Antibody Fv variants against a SnoaL-like domain-containing protein from Verrucomicrobiota

The target site is chemically mixed. Its helices present Asp51, Arg52, Asp58 and Lys62 around the aromatic Trp59, its strands add Lys95, Glu96 and Arg97, and the loops at 38-44 and 93-94 are largely polar. A binder therefore has to match charges of both signs, satisfy exposed backbone, and still bury some nonpolar surface. All structures and binding outcomes here are computed, taken from a structure prediction model's scoring of the interface, and none is measured.

The target sequence is: MMSTEEVAMRLVELCKGTEWKKAVDELYANDIVSVEPHTVGNVPAEVKGIDRVRGKNDWWEKNMEVHDSKVSGPFVAGDTFVVRFDVDATDKNSKERMHTSEVGWWSSEQRKREKGTRSESDGHCRS

The starting antibody, heavy then light variable domain, is: VH: EVQLQESGTELVKPGASVKISCKASGYTSKDHAMHWVKQRPEQGLEWIGYINTKTGAAKYNEKFKVKATLTADQSSSTAYMQLNSLTSEDSAVYFCKRFIIDEDYEDYWGQGTTLTVSS VL: DIELTQSPSSLSASLGGKVTITCKASQDVYFFLGWYQHKPGKGPRLLIHYTSDLAPGIPSRFRGSGSGRDYSFSISNLEGGDIATYYCLQDFDGQTFGGGTKLEIK

Modelled complex:
């Protein structure tokens, strides 16, 4: 059983290595709830279940060209932690370029039902 | 409340071209994509493509890549679809549509433009 | 392009009954599969997005499910207002409509 800090550090390690699929496989509960501050493409802002999170991430990988990304953190407090993501990417279909800063937070207390990220600009590790 | 107003019904001869317009009105601050859909009674619905009205970038169904050209004028909030080298197979109702996922899942369709190609 | 095979092409059911429509994609669409209702004289109406998420105002007697290439849509407690043609739509890569299913209620 991993502590909050161990989960947080493993998440950051995997995201820095652009191993977002492995991070989901290792660290997310099957009943995870992922919440984005707004939609990207055709994906709902709130997505429930690990398979649906994988679908969201597969869409991102197919449709986005990442030019640069940075992962900052983790910042651990009690049974929660926060990670910051800075992403420079282009939507391959619309040709819109975006520079986004997102802050995600997780609760380790619910290891089996770990919730997704939430903030004004929250998000997931992006490759 | 987004509203999509298409240009009127067209009767044209084979071999001609036509340009259908779709004007968006109402508040829509987050979505720039306009999709086009072809409807024929016995063949159902077919997606033609979309255009990002902010960047002018378009993506097409391979079937329509030569037939259709999508353009947009952001200043007038109007998207256009030009159909070339018309045949009877192009006789259909053509919809523009806008799909917005924000806090609520919203789907908006124009009223449809009936195109009749006859000699 | 991704192809969608929708079955059946038509069906008939009784008021209060239940119907199920299937949609098979030529490749994985990763839950990017929706369902539309289309009545003559009206534009299509979105019922379900992202496999199972109900559009605003759509009652829970409409339900979607599936994964990978195989998706299902059902309507329970059928009402006369459900007479329509129903289409699946994938939006993972471009968009593709299924062939449609005409529903009659006897």
């Amino acid at each position: 059983m991993m502590s909050t800090e161990e989960v947080a550090m493993r998440l950051v390690e995997l995201c820095k290595g652009t191993e977002w699929k492995k991070a989901v496989d290792e660290l997310y509960a099957n009943d995870i709830v992922s919440v984005e501050p707004h939609t990207v493409g055709n994906v709902p802002a709130e997505v429930k279940g690990i398979d649906r999170v994988r679908g969201k991430n597969d869409w991102w990988e197919k449709n986005m060209e990442v030019h640069d990304s940075k992962v900052s953190g983790p910042f651990v407090a009690g049974d929660t932690f926060v990670v910051r993501f800075d992403v420079d990417a282009t939507d391959k279909n619309s040709k819109e370029r975006m520079h986004t800063s997102e802050v995600g937070w997780w609760s380790s207390e619910q290891r089996k039902r770990e919730k997704g990220t939430r903030s004004e600009s929250d998000g997931h590790c992006r490759s | 409340e987004v509203q999509l107003q298409e240009s009127g019904t067209e009767l044209v001869k084979p071999g001609a071209s036509v340009k259908i317009s779709c004007k968006a009105s109402g508040y829509t601050s987050k979505d720039h994509a306009m999709h086009w859909v072809k409807q024929r009674p016995e063949q159902g619905l077919e997606w033609i493509g979309y255009i990002n009205t902010k960047t002018g970038a378009a993506k097409y169904n391979e079937k329509f890549k030569v037939k259709a050209t999508l353009t947009a004028d952001q200043s007038s909030s109007t998207a256009y679809m030009q159909l070339n080298s018309l045949t009877s197979e192009d006789s259909a109702v053509y919809f523009c549509k806008r799909f917005i996922i924000d806090e609520d899942y919203e789907d908006y369709w124009g009223q449809g433009t009936t195109l009749t190609v006859s000699s | 392009d991704i192809e969608l095979t929708q079955s059946p092409s038509s069906l008939s059911a009784s008021l209060g009954g239940k119907v199920t429509i299937t949609c098979k994609a030529s490749q994985d669409v990763y839950f990017f599969l929706g369902w539309y209702q289309h009545k003559p004289g009206k534009g299509p109406r979105l019922l379900i997005h992202y496999t199972s998420d109900l559009a605003p105002g759509i009652p829970s007697r409409f339900r979607g499910s599936g994964s990978g290439r195989d998706y299902s849509f059902s309507i329970s407690n059928l009402e006369g207002g459900d007479i329509a043609t129903y289409y699946c739509l994938q939006d993972f890569d471009g968009q593709t409509f299924g062939g449609g299913t005409k529903l009659e209620i006897k």

Antibody residues are numbered sequentially along each chain. In the starting model, the heavy chain mainly covers target residues 93-96 and part of the 38-44 loop, while the light chain covers the helices and the rest of that loop. Each variant is compared with the working design, the best-ranked design so far.

1. Variant light Asp91Lys behaves, by prediction, as a binder equivalent to the working design, which stays unchanged. Asp91, in CDR-L3, contacts target Asn42 and hydrogen-bonds to it through both side chain and backbone. Lys91 only grazes Asn42 and Trp59. Heavy Thr55 also loses its hydrogen bond to the Ser94 backbone. The contacts alone do not explain the unchanged ranking; one inference is that neutral Asn42 does not strictly require a negative partner.

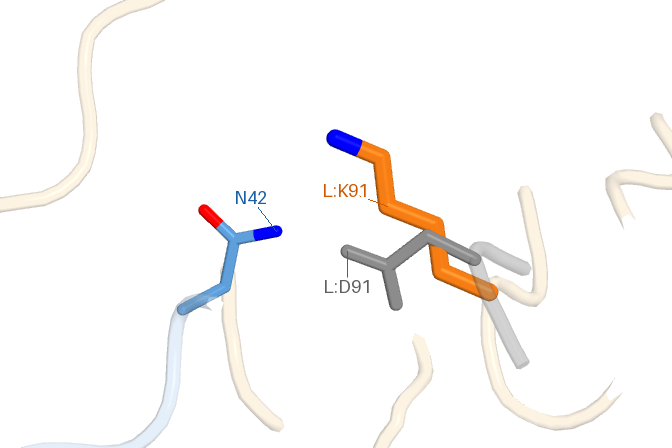
Close-up of light Asp91Lys near target Asn42, with the old side chain in gray, the new one in orange and the target in blue. Each close-up shows one of several predicted models, with close polar atoms joined by dashes; the discussion ignores those that don't recur across predictions.

2. For heavy Lys59Asp/Phe99Glu against the working design, the predicted ranking is equivalent, and neither mutation is carried forward. Lys59, in CDR-H2, hydrogen-bonds to target Asn93, whereas Asp59 merely brushes it. Phe99, in CDR-H3, lies against Asn42, and Glu99 makes no stable contact. Heavy Ile101 gains contact with Gly41 but loses its backbone hydrogen bond to Thr39. Asn93 is uncharged, so reversing the charge opposite it probably costs no ionic pairing.

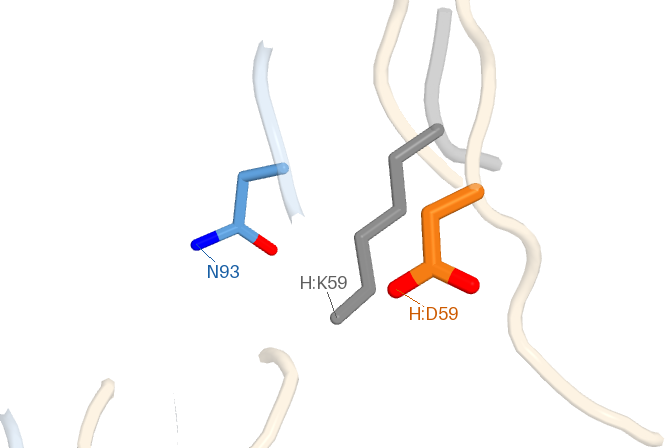
Close-up of heavy Lys59Asp near target Asn93.

3. Given heavy Asn52Ser, the model expects binding that is improved, and Ser52 enters the working design. This CDR-H2 residue touches target Ser94 both before and after the change. The gains lie elsewhere: heavy Lys54 now rests against Glu96, and light Asp53 forms a salt bridge with Arg52. A plausible inference is that the smaller serine leaves more room for neighboring Lys54; the distant light-chain gain is not explained by the mutation itself.

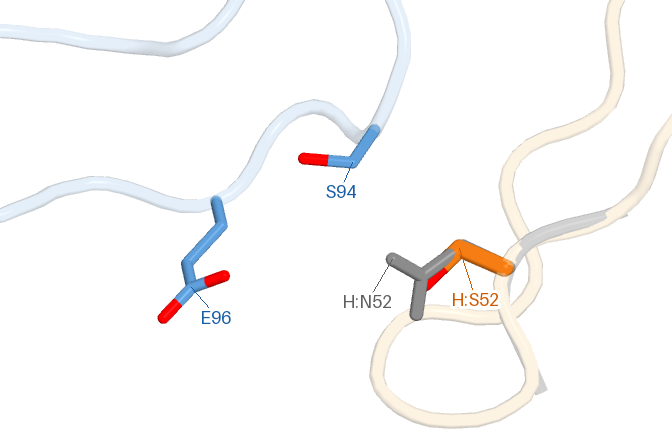
Close-up of heavy Asn52Ser near target Ser94 and Glu96.

4. The thing to know about heavy Tyr50Glu/Ala57Pro with light Phe32Ser/His49Phe is that the combination is predicted to weaken the interaction with the target severely, so the working design stands. Heavy Tyr50 and Ala57, both in CDR-H2, lose their contacts around Asn93, Ser94 and Lys95. In CDR-L1, Ser32 no longer reaches Asn42, Val43 or Trp59. Framework Phe49 trades a hydrogen bond to the Asn42 backbone for contact with Pro44. Heavy Lys54 also loses its salt bridge with Glu96. Replacing two aromatic residues with smaller or charged ones likely contributes, but the four effects cannot be separated.

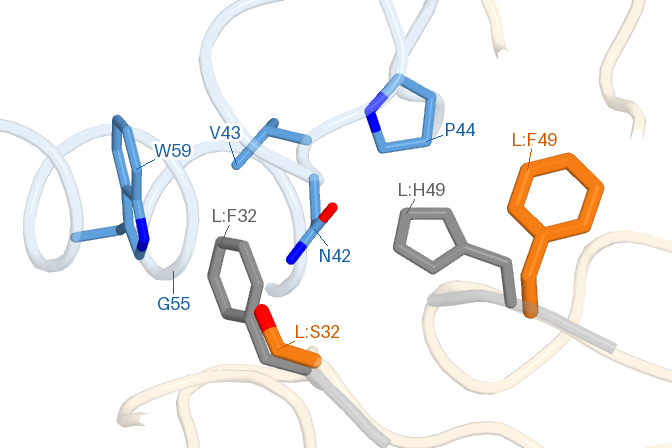
Close-up of light Phe32Ser and His49Phe near target Asn42, Val43, Pro44, Gly55 and Trp59.

5. Variant heavy Lys30Tyr/Thr55Arg behaves as a severely compromised binder in the prediction, and both mutations are dropped. In the working design, Lys30 of CDR-H1 hydrogen-bonds to target His38, and Thr55 of CDR-H2 contacts Ser94 and hydrogen-bonds to its backbone. The model does not place the variant reliably, so its new contacts cannot be read. Arginine is much larger than threonine and brings positive charge near Lys95 and Arg97, a possible but unisolated cause.

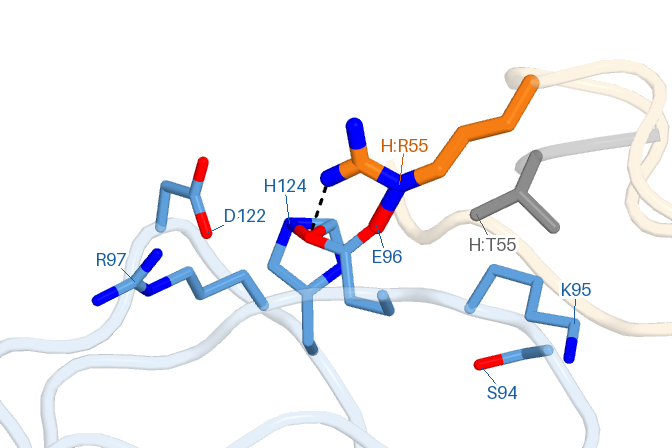
Close-up of heavy Thr55Arg near target Ser94, Lys95, Glu96, Arg97, Asp122 and His124.

6. For heavy Asp31Asn/His32Tyr/Ala33His/Ile101Pro against the working design, the predicted ranking is better, and all four mutations are kept. Positions 31 and 32, in CDR-H1, make no stable target contact before or after. Nearby His33 gains a hydrogen bond to Glu96, where Ala33 had no contact. In CDR-H3, Pro101 gives up the Ile101 contacts with Thr39 and Asn42, including a backbone hydrogen bond. Heavy Ser52 now hydrogen-bonds to Glu96, while Lys54 loses its salt bridge there. New polar contacts to Glu96 may help, though no single mutation can be credited.

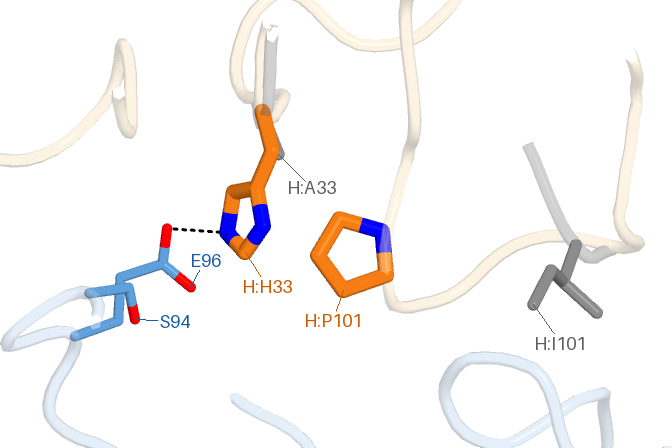
Close-up of heavy Ile101Pro and Ala33His near target Ser94 and Glu96, with the old binder laid onto the new pose.

7. Given light Phe31Pro/Asp91Leu, the model expects binding that is essentially unaltered, and the working design keeps Phe31 and Asp91. In CDR-L1, Phe31 covers target Asp51 and Arg52; Pro31 keeps Arg52 and reaches Gly55 instead of Asp51. In CDR-L3, Leu91 still touches Asn42, with a backbone hydrogen bond replacing the one from the Asp91 side chain. Light Tyr30 shifts from Gly55 toward Asp51 and Arg52. The substituted contacts may offset those lost.

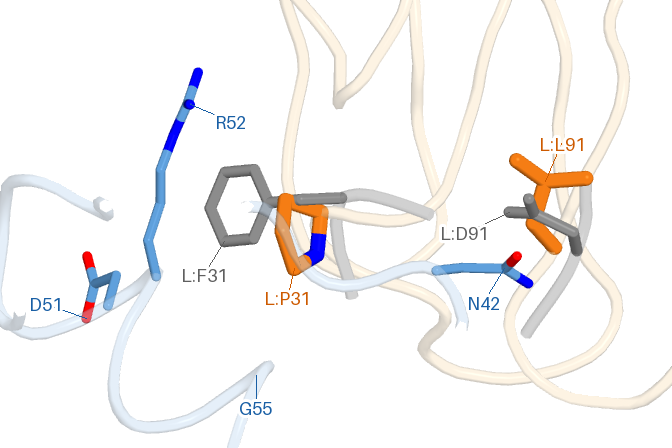
Close-up of light Phe31Pro and Asp91Leu near target Asn42, Asp51, Arg52 and Gly55.

8. The thing to know about heavy Tyr105Trp with light Phe32Val/His49Asn/Tyr50Arg is that it is predicted to weaken the interaction with the target by a large margin; nothing is carried forward. Heavy Tyr105, in CDR-H3, originally contacts Asn42. Light Phe32 covers Val43 and Trp59, His49 only skims Asn42 and Pro44, and Tyr50 of CDR-L2 spans Val43, Pro44, Val47 and Arg52, with a hydrogen bond to the Arg52 backbone. The variant's placement is too uncertain to compare contacts. Arg50 would bring positive charge toward target Arg52, a likely penalty among four simultaneous changes.

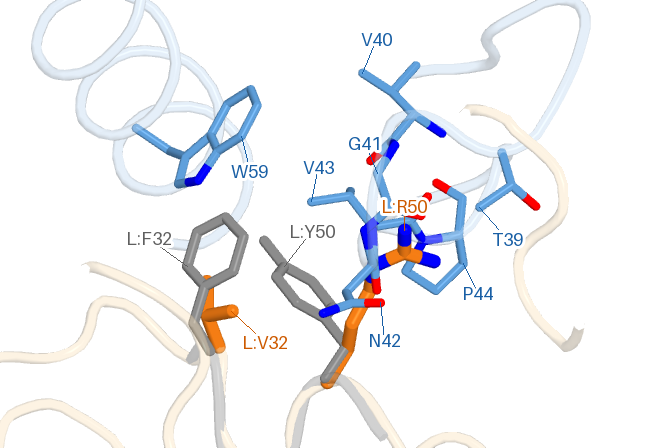
Close-up of light Tyr50Arg and Phe32Val near target Thr39, Val40, Gly41, Asn42, Val43, Pro44 and Trp59, with the variant laid onto the earlier design's pose.

9. Variant heavy Lys54Leu with light His49Tyr/Ser52Pro/Asp91Tyr behaves as a strongly compromised binder in the prediction, and the working design is retained. Before the change, heavy Lys54 lies against Glu96 and light Asp91 hydrogen-bonds to Asn42, while light His49 and Ser52 make only slight contacts. The variant has no reliable placement, so the new side chains' roles are unknown. Leu54 removes a positive charge near Glu96, which may contribute, but the mutations are not tested separately.

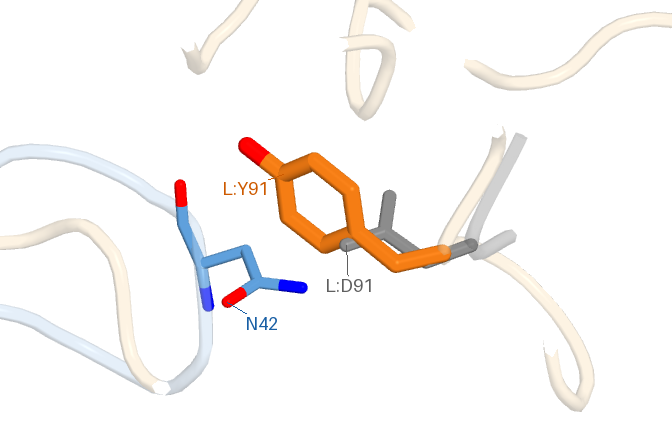
Close-up of light Asp91Tyr near target Asn42, with the variant laid onto the earlier design's pose.

10. For heavy Glu103Asp with light Phe32Thr/Asp53Val/Asp93Asn against the working design, the predicted ranking is worse, and all four mutations are left out. Heavy Asp103 loses the faint Glu103 contact with Thr39. Light Thr32 only skims Val43 and no longer covers Trp59, and Val53 loosens the contact with Pro44. In CDR-L3, Asn93 loses both contact and salt bridge with target Lys62. Removing the negative charge opposite Lys62 is a reasonable partial explanation, but not an isolated one.

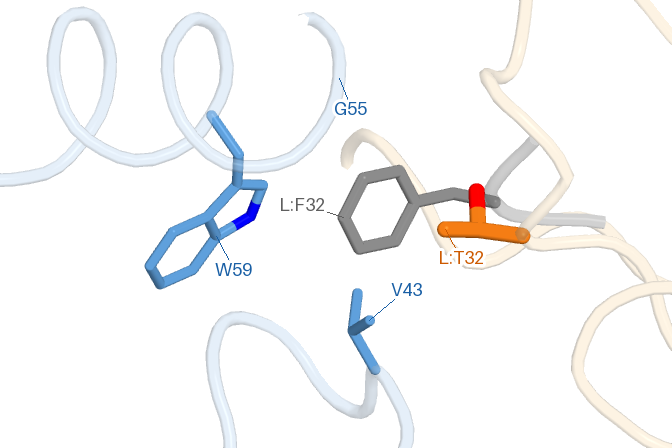
Close-up of light Phe32Thr near target Val43, Gly55 and Trp59.

11. Given light Phe92Met, the model expects binding that is diminished, so Phe92 remains. This CDR-L3 residue covers both Trp59 and Lys62; Met92 keeps the Trp59 contact but loses Lys62. Light Tyr30 also leaves Gly55. New links to Arg52, a backbone hydrogen bond from light Tyr50 and a salt bridge from Asp53, do not compensate in the ranking. As a single mutation, this suggests that the aromatic ring suits the Trp59-Lys62 surface better than a flexible thioether chain.

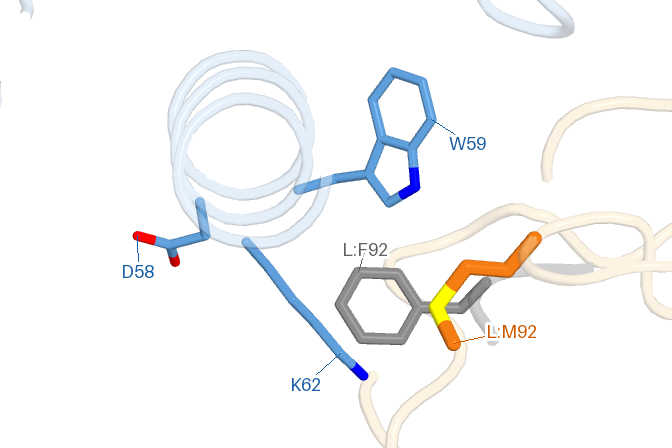
Close-up of light Phe92Met near target Asp58, Trp59 and Lys62.

12. The thing to know about heavy Tyr105Val with light Tyr30Asp is that the pair is predicted to strengthen the interaction with the target, and both mutations join the working design. Val105, in CDR-H3, loses the tyrosine's contact with Asn42. Asp30, in CDR-L1, still touches Gly55 but lies near Asp58, a like charge that would normally be unfavorable. Elsewhere, heavy Thr55 reaches Lys95 and light Ser52 hydrogen-bonds to Arg52. The direct contacts do not explain the gain, and the two mutations are not separated.

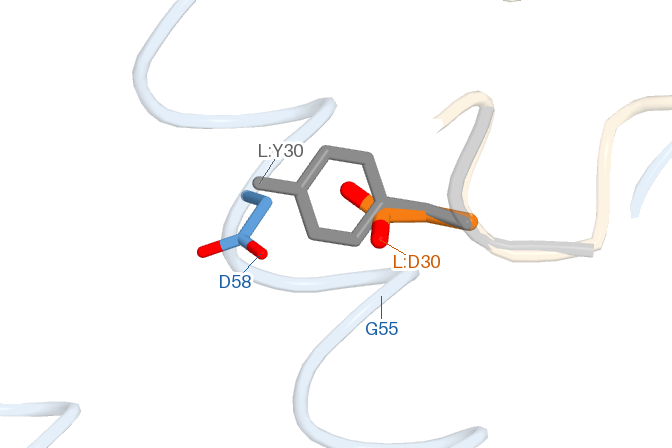
Close-up of light Tyr30Asp near target Gly55 and Asp58.

13. Variant heavy Thr55Asn behaves as a severely compromised binder in the prediction, and Thr55 is kept. Asn55 retains the hydrogen bond to the Ser94 backbone but loses contact with Lys95 and Glu96. Heavy His33 loses its hydrogen bond to Glu96, and heavy Tyr50 loses its contacts with Ser94. A new Lys54-Glu96 salt bridge does not offset these losses. Because this mutation stands alone, the inference is that threonine's methyl-bearing side chain suits this spot better than a longer amide.

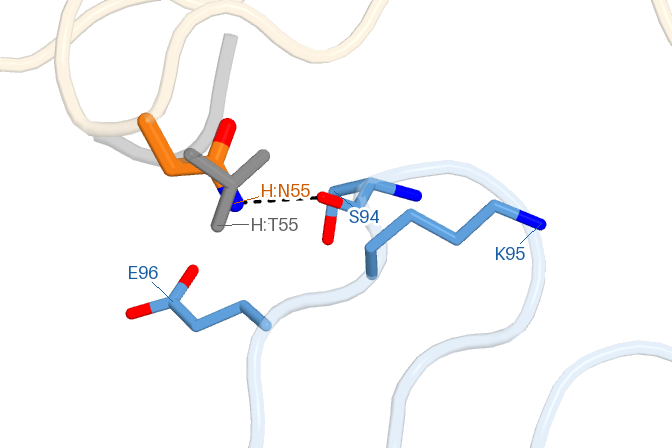
Close-up of heavy Thr55Asn near target Ser94, Lys95 and Glu96.

14. For heavy Tyr50Trp with light Ser52Leu against the working design, the predicted ranking is equivalent, and neither mutation is adopted. Heavy Trp50 contacts Asn93 and Ser94 but lacks tyrosine's hydrogen bond to the Ser94 backbone. Light Leu52 touches Arg52 without serine's hydrogen bond. Heavy His33 and Ser52 lose their hydrogen bonds to Glu96, while Lys54 gains a salt bridge there. Retained aromatic contact at heavy position 50 may help balance the losses.

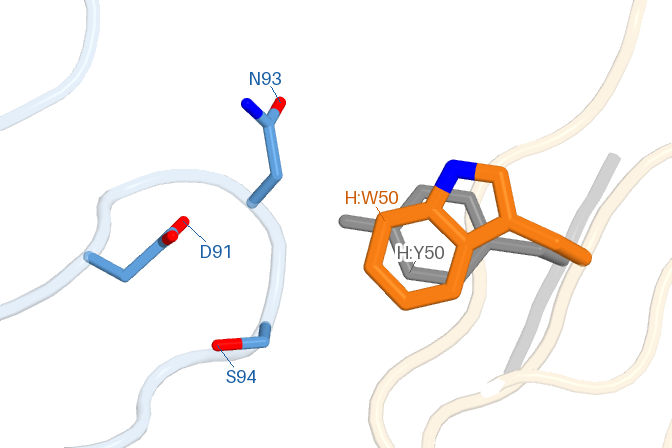
Close-up of heavy Tyr50Trp near target Asp91, Asn93 and Ser94.

The overall best is the working design after variant 12, predicted to rank far above the start. It carries heavy Asn31, Tyr32, His33, Ser52, Pro101 and Val105, and light Asp30: VH: EVQLQESGTELVKPGASVKISCKASGYTSKNYHMHWVKQRPEQGLEWIGYISTKTGAAKYNEKFKVKATLTADQSSSTAYMQLNSLTSEDSAVYFCKRFIPDEDVEDYWGQGTTLTVSS VL: DIELTQSPSSLSASLGGKVTITCKASQDVDFFLGWYQHKPGKGPRLLIHYTSDLAPGIPSRFRGSGSGRDYSFSISNLEGGDIATYYCLQDFDGQTFGGGTKLEIK

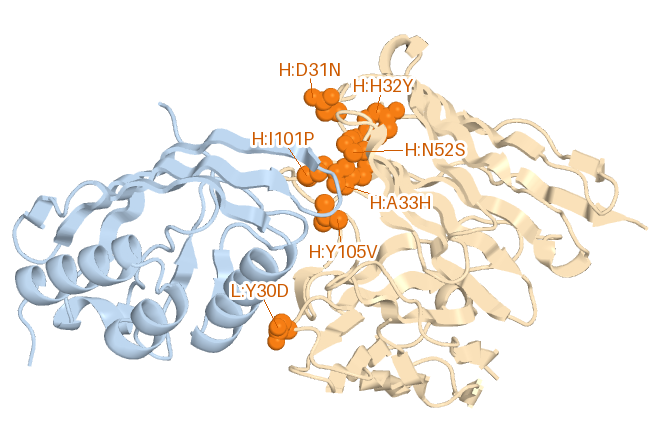
The whole final complex, with the target in pale blue, the binder in pale orange and side chains that differ from the start as orange spheres.

What this target wants, as far as the predictions favor it, is a heavy chain fitted to Ser94-Glu96 and a light chain that combines aromatic cover with selected charges. The clearest single-mutation lessons are to keep heavy Thr55 and light Phe92, and to prefer serine over asparagine at heavy position 52. Polar or positive side chains near Glu96, such as heavy His33 and Lys54, look suitable, though neither is tested alone. At heavy position 50, an aromatic residue appears safer than glutamate.

On the light chain, the predictions favor keeping Phe32 over Val43 and Trp59, Tyr50 beside Arg52, and Asp93 opposite Lys62; the evidence comes from combined mutations and remains tentative. Light position 91 tolerates lysine and, alongside Phe31Pro, leucine. Heavy Lys59 and Phe99 also appear replaceable together. The main things to avoid are added positive charge near Arg52, lost negative charge opposite Lys62, and bulky or amide replacements of heavy Thr55. Light Asp30 belongs to the best-ranked design, but its closeness to Asp58 makes it a poor basis for a general charge rule.